The starting design is a 94-residue minibinder that rests its first and fourth helices, and a loop, against a carboxymuconolactone decarboxylase family protein from Actinomyces. All structures and outcomes here are predictions, with no measurements behind them.

Target sequence: MTSINLFTQHSGSLSSLKALTSQVDTAFQAAGLSERLAELINVRVSQINGCAFCLRTHVEAALKAGEQPERLTVLAAWWETQYFDAQERAALGLAEQVTRLGVPEDRSWDDGSLTSEQVGAVVWAATVIGAWNRVVLSSHPKVGPQA

Starting design: GEEERNEAAYILYQLWMKVPPGEAGPEIIQEMLDTLERFVESEDSDRMARLLEIIRERAGELTADQAFILMVHVVFLGDDISLDELRRLIRELL

Modelled complex:
Amino acid sequence: MTSINLFTQHSGSLSSLKALTSQVDTAFQAAGLSERLAELINVRVSQINGCAFCLRTHVEAALKAGEQPERLTVLAAWWETQYFDAQERAALGLAEQVTRLGVPEDRSWDDGSLTSEQVGAVVWAATVIGAWNRVVLSSHPKVGPQA
Amino acid sequence: GEEERNEAAYILYQLWMKVPPGEAGPEIIQEMLDTLERFVESEDSDRMARLLEIIRERAGELTADQAFILMVHVVFLGDDISLDELRRLIRELL
Repeated sequence: MTSINLFTQHSGSLSSLKALTSQVDTAFQAAGLSERLAELINVRVSQINGCAFCLRTHVEAALKAGEQPERLTVLAAWWETQYFDAQERAALGLAEQVTRLGVPEDRSWDDGSLTSEQVGAVVWAATVIGAWNRVVLSSHPKVGPQA
Repeated sequence: GEEERNEAAYILYQLWMKVPPGEAGPEIIQEMLDTLERFVESEDSDRMARLLEIIRERAGELTADQAFILMVHVVFLGDDISLDELRRLIRELL
């Protein structure tokens, strides 16, 4: 059974992904979107992709950025709640579309709550966390029942 | 064991992400060293202790990116990486 660890193999690619992450984070904040919202996207995309390592990381980061535990509790069903404002709902909806590669297509996020610059920033944020989800998930394949 | 390894990798990753690409981040590197030391102590391995000292001796020359790469080799490979292999990796990174 092939086993890989991208943290010890292809480290140049990993370093490039970190550099891209930093550039995307900078552009996200320059577009007027908060660090708290960035972490909300990170958590939601990590939920969709099932990356426990990234979930733990970004839940902790979200709380540090001022996110509330109650909101994180319901994030996986955000559309069924009244916890998220118009900007957050647009960002989450768009991030889900990006993560699912637009299948099925749903443009309900496109309600005017995000500027064109903010839309691009959300697309890139969702793309980057998705890449981290893939790198992490590919690097720790299950070997058997362990802690 | 596995629990200590996963915890060390997690903490090292969080520290690494705090330092901008290509920066030294000496305070963060020290925290990474402290984290690696705790992991190495939990493994009770003479080779891993020597691997830690090789990294510690060169820490002043490393960026956080380079330090992270070296330290995750120790965390994930442990006794499967030789002292010579680690020294070679340091030369390649520097």

Helix 1 reaches from the target's Arg56 and Glu60 across Phe53 and Trp132 to Lys18, while helix 4 lies along the target's N-terminal stretch. Each step makes one substitution in the binder's best design so far and is compared with that design.

## Step 1: Phe76

Problem: The binder's Phe76, in helix 4, rests on target Asn5 and Thr8. What does asparagine in its place do?

Solution: Predicted affinity falls sharply, and no reliable binding pose emerges. A small polar amide probably cannot replace the ring's broad packing surface.

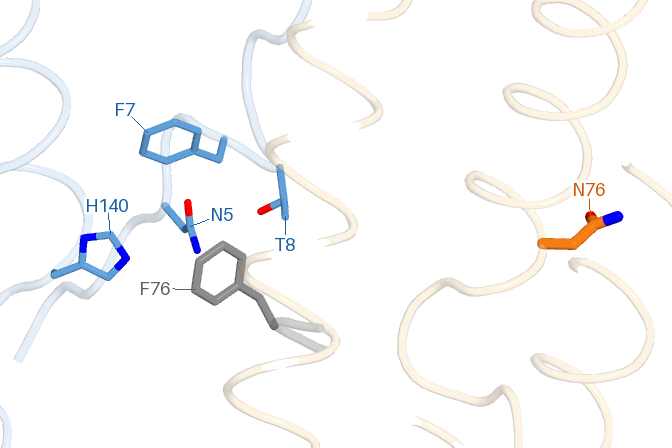
Asparagine (orange) in place of Phe76 (gray), overlaid on the earlier pose, with target Asn5, Phe7, Thr8 and His140 (blue). In every panel, a dashed line is a polar contact in that particular model; the text counts only contacts that most of the models share.

## Step 2: Glu7

Problem: Glu7, in binder helix 1, forms a salt bridge with target Arg56. How does lysine in its place fare?

Solution: Predicted affinity is about unchanged, so glutamate stays. Lysine only grazes target Gln146 and Ala147, suggesting that the lost bridge contributes little.

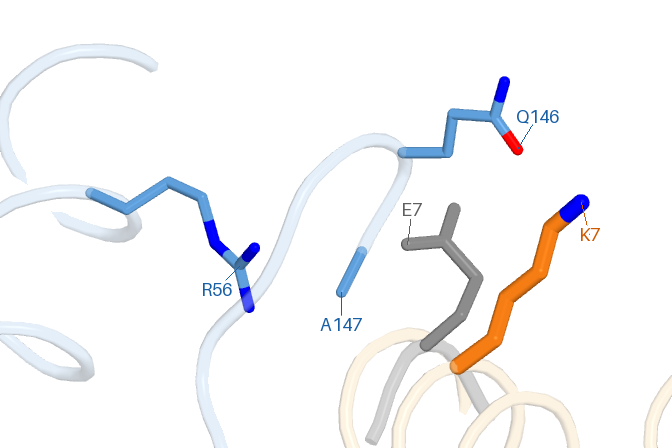
Lysine in place of Glu7, with target Arg56, Gln146 and Ala147.

## Step 3: His73

Problem: His73, in binder helix 4, touches target Thr8 and hydrogen-bonds to its backbone. What follows with tyrosine in its place?

Solution: The substitution is predicted to impair binding severely. The binder cannot be placed with confidence, perhaps because the longer side chain fits poorly against this loop.

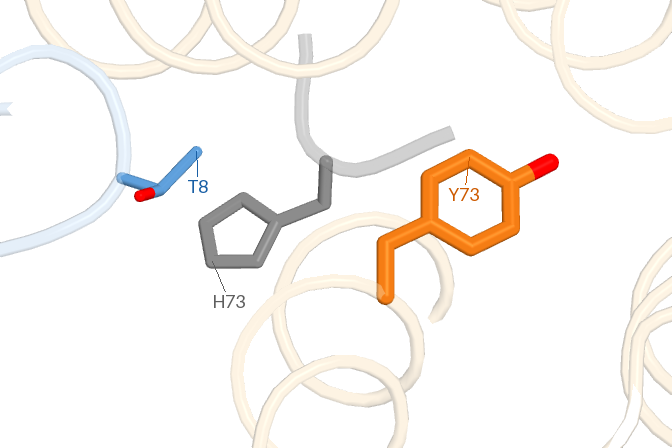
Tyrosine in place of His73, overlaid on the earlier pose, with target Thr8.

## Step 4: Met17

Problem: Met17, in binder helix 1, lies against target Lys18. What does aspartate in its place do?

Solution: It comes out far behind in the prediction, with no dependable pose. Although lysine is positively charged, this spot probably needs nonpolar packing more than an opposite charge.

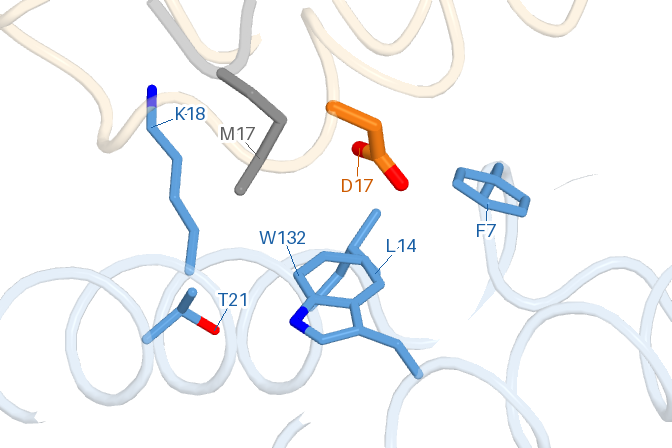
Aspartate in place of Met17, overlaid on the earlier pose, with target Leu14, Lys18, Thr21 and Trp132.

## Step 5: Asn6

Problem: The binder's Asn6, in helix 1, makes no lasting target contact. What happens with glycine in its place?

Solution: Glycine is expected to reduce affinity greatly, and the pose becomes uncertain. Contacts do not explain this; glycine's flexibility may destabilize the helix.

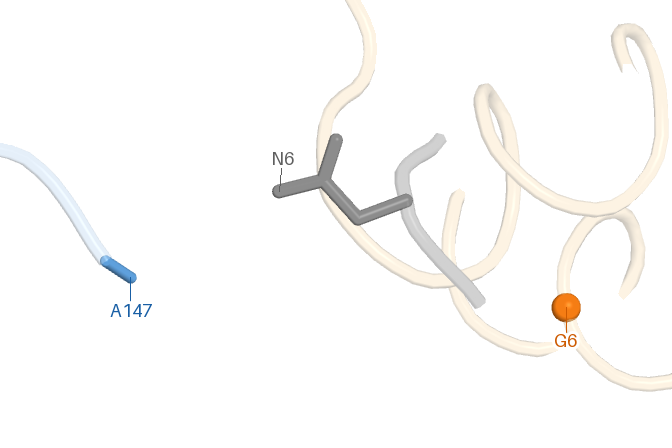
Glycine in place of Asn6, overlaid on the earlier pose, with target Ala147.

## Step 6: Val19

Problem: The backbone of Val19, in the binder's loop, hydrogen-bonds to target Lys18. How does tyrosine in its place compare?

Solution: The prediction is about level, and valine stays. The bond persists, presumably because it does not involve the replaced side chain.

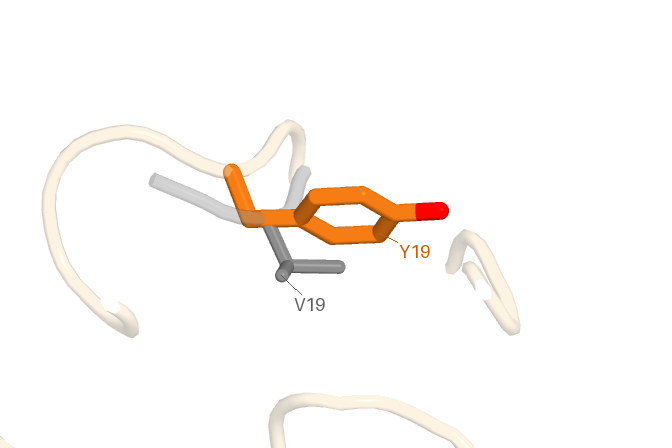
Tyrosine in place of Val19, with no target residue near enough to show.

## Step 7: Asn6

Problem: The binder's Asn6 still lacks a steady partner on the target. What does threonine in its place do?

Solution: Predicted affinity hardly moves, so asparagine stays. Threonine hydrogen-bonds to the backbone of target Lys142, and binder Met17 reaches target Thr21. Added contacts evidently need not bring a gain.

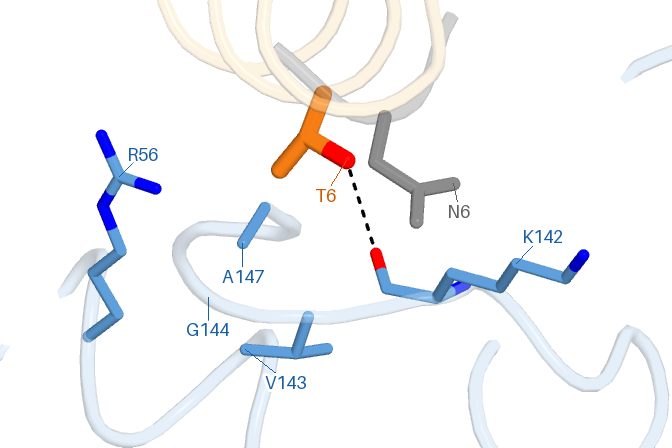
Threonine in place of Asn6, with target Arg56, Lys142 and Ala147.

## Step 8: Ala9

Problem: The binder's Ala9, in helix 1, makes no lasting target contact. What happens with phenylalanine in its place?

Solution: Predicted affinity rises greatly, making this the best design so far. The ring packs against target Phe7, Phe53 and Pro141, probably covering a hydrophobic patch beyond alanine's reach.

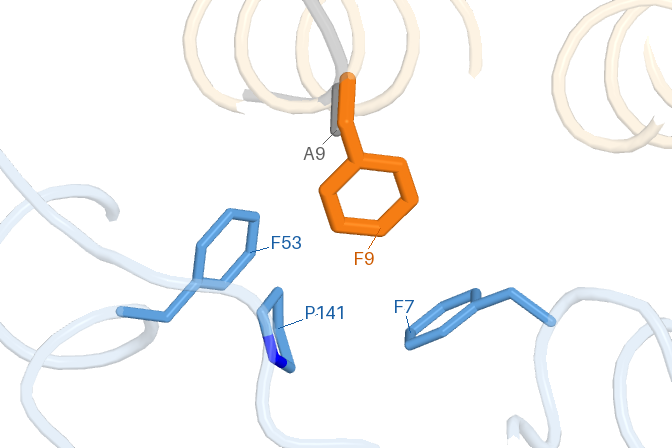
Phenylalanine in place of Ala9, with target Phe7, Phe53 and Pro141.

## Step 9: Pro21

Problem: Pro21, in the binder's loop, touches target Ala19 and Ser22. How does aspartate in its place fare?

Solution: Little change in affinity is expected, and proline stays. Aspartate touches only Ala19, suggesting that the Ser22 contact is dispensable.

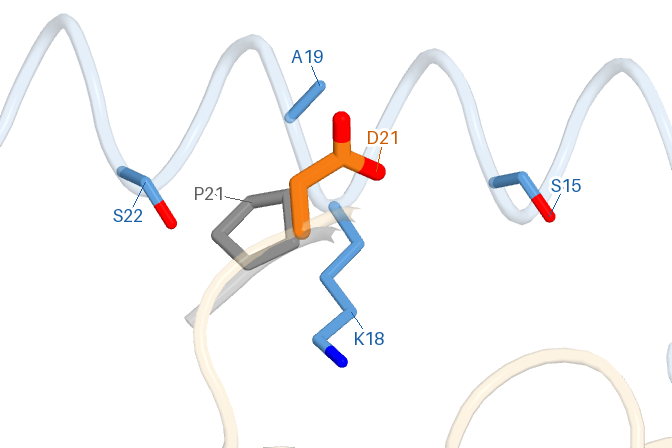
Aspartate in place of Pro21, with target Ser15, Lys18, Ala19 and Ser22.

## Step 10: Asp65

Problem: Asp65, in binder helix 4, forms a salt bridge with target Lys18. What does glutamate in its place do?

Solution: It is predicted to impair binding. Glutamate trades the bridge for packing and a hydrogen bond with target Ser15. The charge is unchanged, so the extra length probably misplaces it.

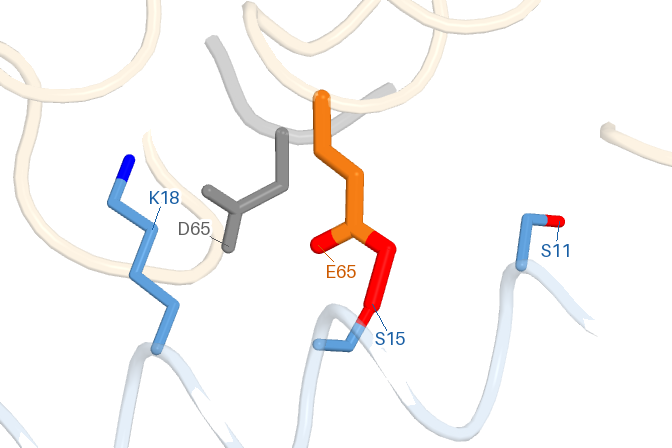
Glutamate in place of Asp65, with target Ser11, Ser15 and Lys18.

## Step 11: Asp65

Problem: The binder retains Asp65, paired with target Lys18. What follows with tryptophan in its place?

Solution: The variant comes out behind in the prediction. Tryptophan leans on target Ser15, and binder Glu2 gains a salt bridge with target Lys142. As with glutamate, losing the Lys18 pairing is the likely cost.

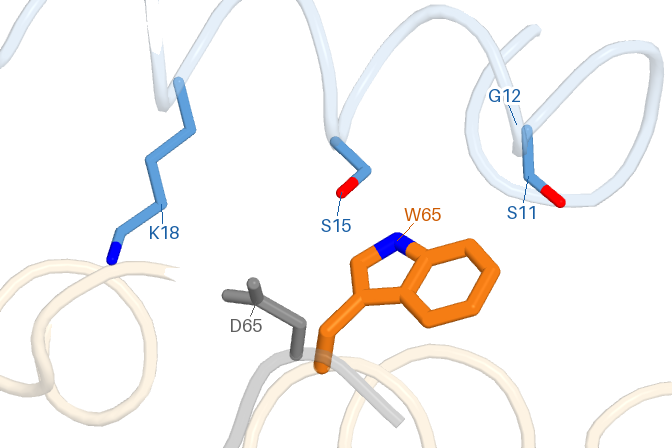
Tryptophan in place of Asp65, with target Ser11, Gly12, Ser15 and Lys18.

## Step 12: Pro21

Problem: The binder's Pro21 still sits against target Ala19 and Ser22. How does leucine in its place compare?

Solution: Predicted affinity falls steeply. Leucine contacts target Ser15 instead, binder Phe76 loses target Asn5, and binder Glu7 meets target Ala147. Since aspartate is tolerated, the likely trouble is leucine's nonpolar bulk shifting the binder.

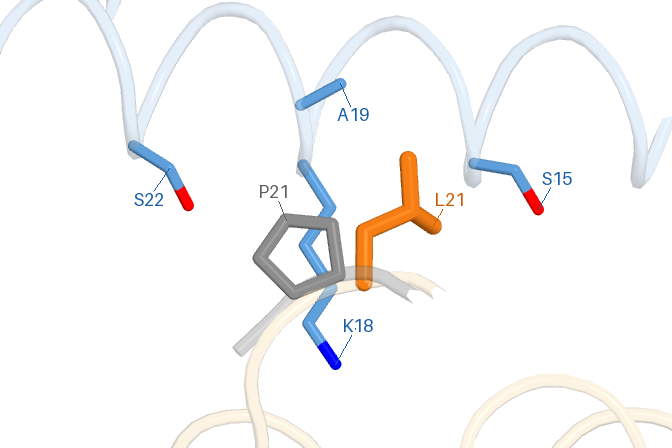
Leucine in place of Pro21, with target Ser15, Lys18, Ala19 and Ser22.

## Step 13: Tyr13

Problem: Tyr13, in binder helix 1, lies against target Phe53 and Trp132. What does phenylalanine in its place do?

Solution: It is expected to enhance affinity and joins Phe9 in the best design so far. The ring keeps its partners and adds target Phe7. Binder Tyr10 gains hydrogen bonds to the backbone of target Arg56 and Thr57, and binder Gln14 packs against Thr57. Removing the hydroxyl probably lets the ring settle into its nonpolar surroundings.

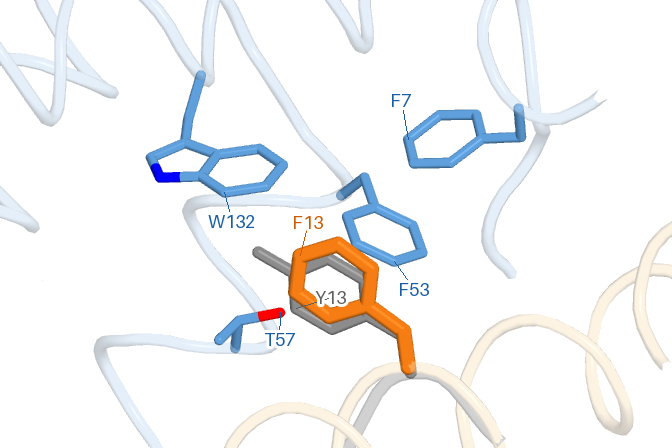
Phenylalanine in place of Tyr13, with target Phe7, Phe53, Thr57 and Trp132.

## Step 14: Gln14

Problem: Gln14, in binder helix 1, now touches and hydrogen-bonds to target Thr57. How does methionine in its place fare?

Solution: Predicted affinity falls. Methionine keeps the packing without the bond, and binder Tyr10 loses its bonds to the target backbone. The polar amide may help align this part of the helix.

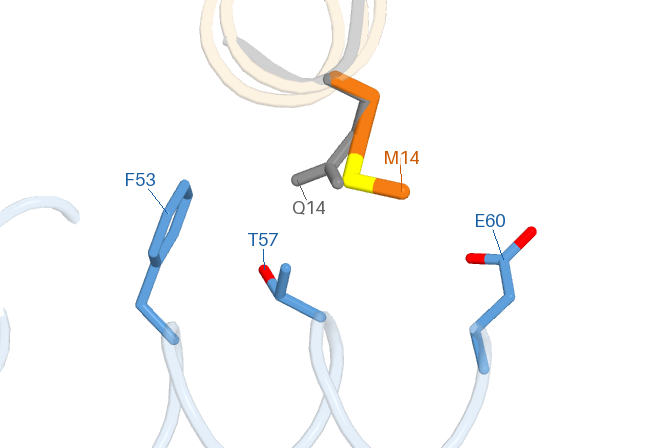
Methionine in place of Gln14, with target Phe53, Thr57 and Glu60.

## Step 15: Phe68

Problem: Phe68, in binder helix 4, rests against target Phe7. What happens with valine in its place?

Solution: Valine is predicted to impair binding greatly. It makes no consistent target contact, binder Glu7 and Tyr10 lose their bonds to target Arg56, and binder Phe9 leaves target Pro141. The missing ring probably leaves a gap that unsettles helix 1 too.

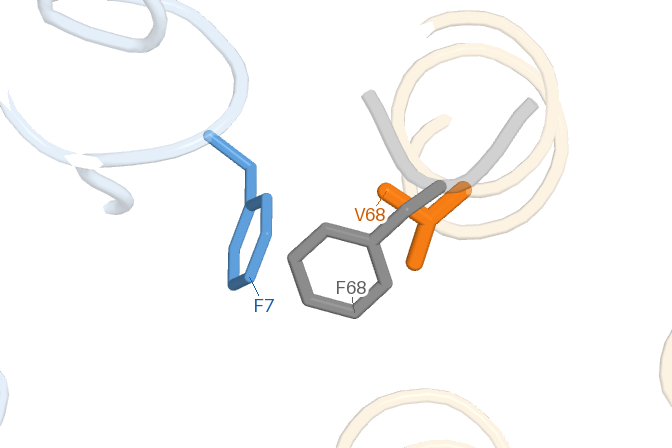
Valine in place of Phe68, with target Phe7.

## Step 16: Trp16

Problem: Trp16, in binder helix 1, packs against target Leu14, Lys18 and Trp132, and its backbone hydrogen-bonds to Lys18. What does aspartate in its place do?

Solution: It comes out far behind in the prediction. Aspartate keeps the Lys18 contacts and adds a salt bridge there, but loses Leu14 and Trp132. Binder Tyr10 also loses its bond to target Thr57, and binder Leu77 leaves target Thr8. A charge pair apparently cannot replace so much hydrophobic packing.

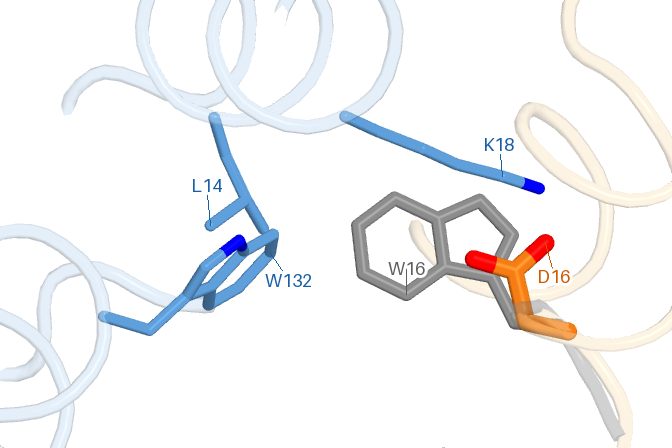
Aspartate in place of Trp16, with target Leu14, Lys18 and Trp132.

## What the predictions favor

The best design overall has phenylalanine in place of both Ala9 and Tyr13. It comes out far ahead of the start in the prediction, with a confidently modelled interface.

Final design: GEEERNEAFYILFQLWMKVPPGEAGPEIIQEMLDTLERFVESEDSDRMARLLEIIRERAGELTADQAFILMVHVVFLGDDISLDELRRLIRELL

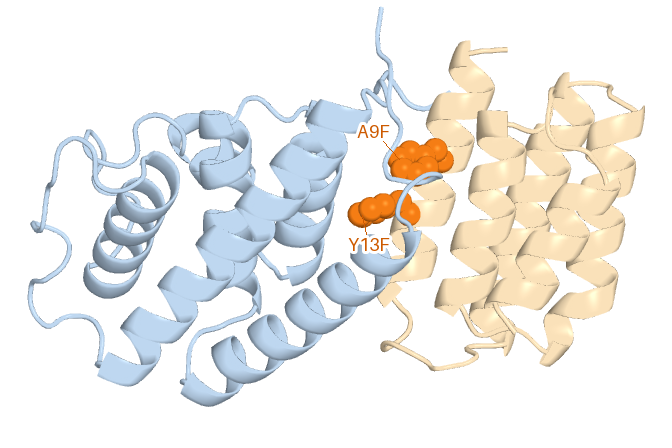
The final complex, with the target pale blue, the binder pale orange and the substituted Phe9 and Phe13 as orange spheres.

The predictions favor a large nonpolar surface over target Phe7, Phe53 and Trp132, supplied by the binder's Phe9, Phe13, Trp16, Met17 and Phe68. They also favor keeping binder His73 and Phe76 against target Thr8. Around this core, they prefer well-placed polar groups: binder Tyr10 and Gln14 hydrogen-bonding around target Thr57, and the short acid of binder Asp65 paired with target Lys18.

Binder positions 7 and 19 tolerate the substitutions tried. The predictions argue against exchanging core packing for charge, shrinking the rings at 68 and 76, lengthening the side chains at 65 and 73, or placing glycine at 6, methionine at 14 or leucine at 21.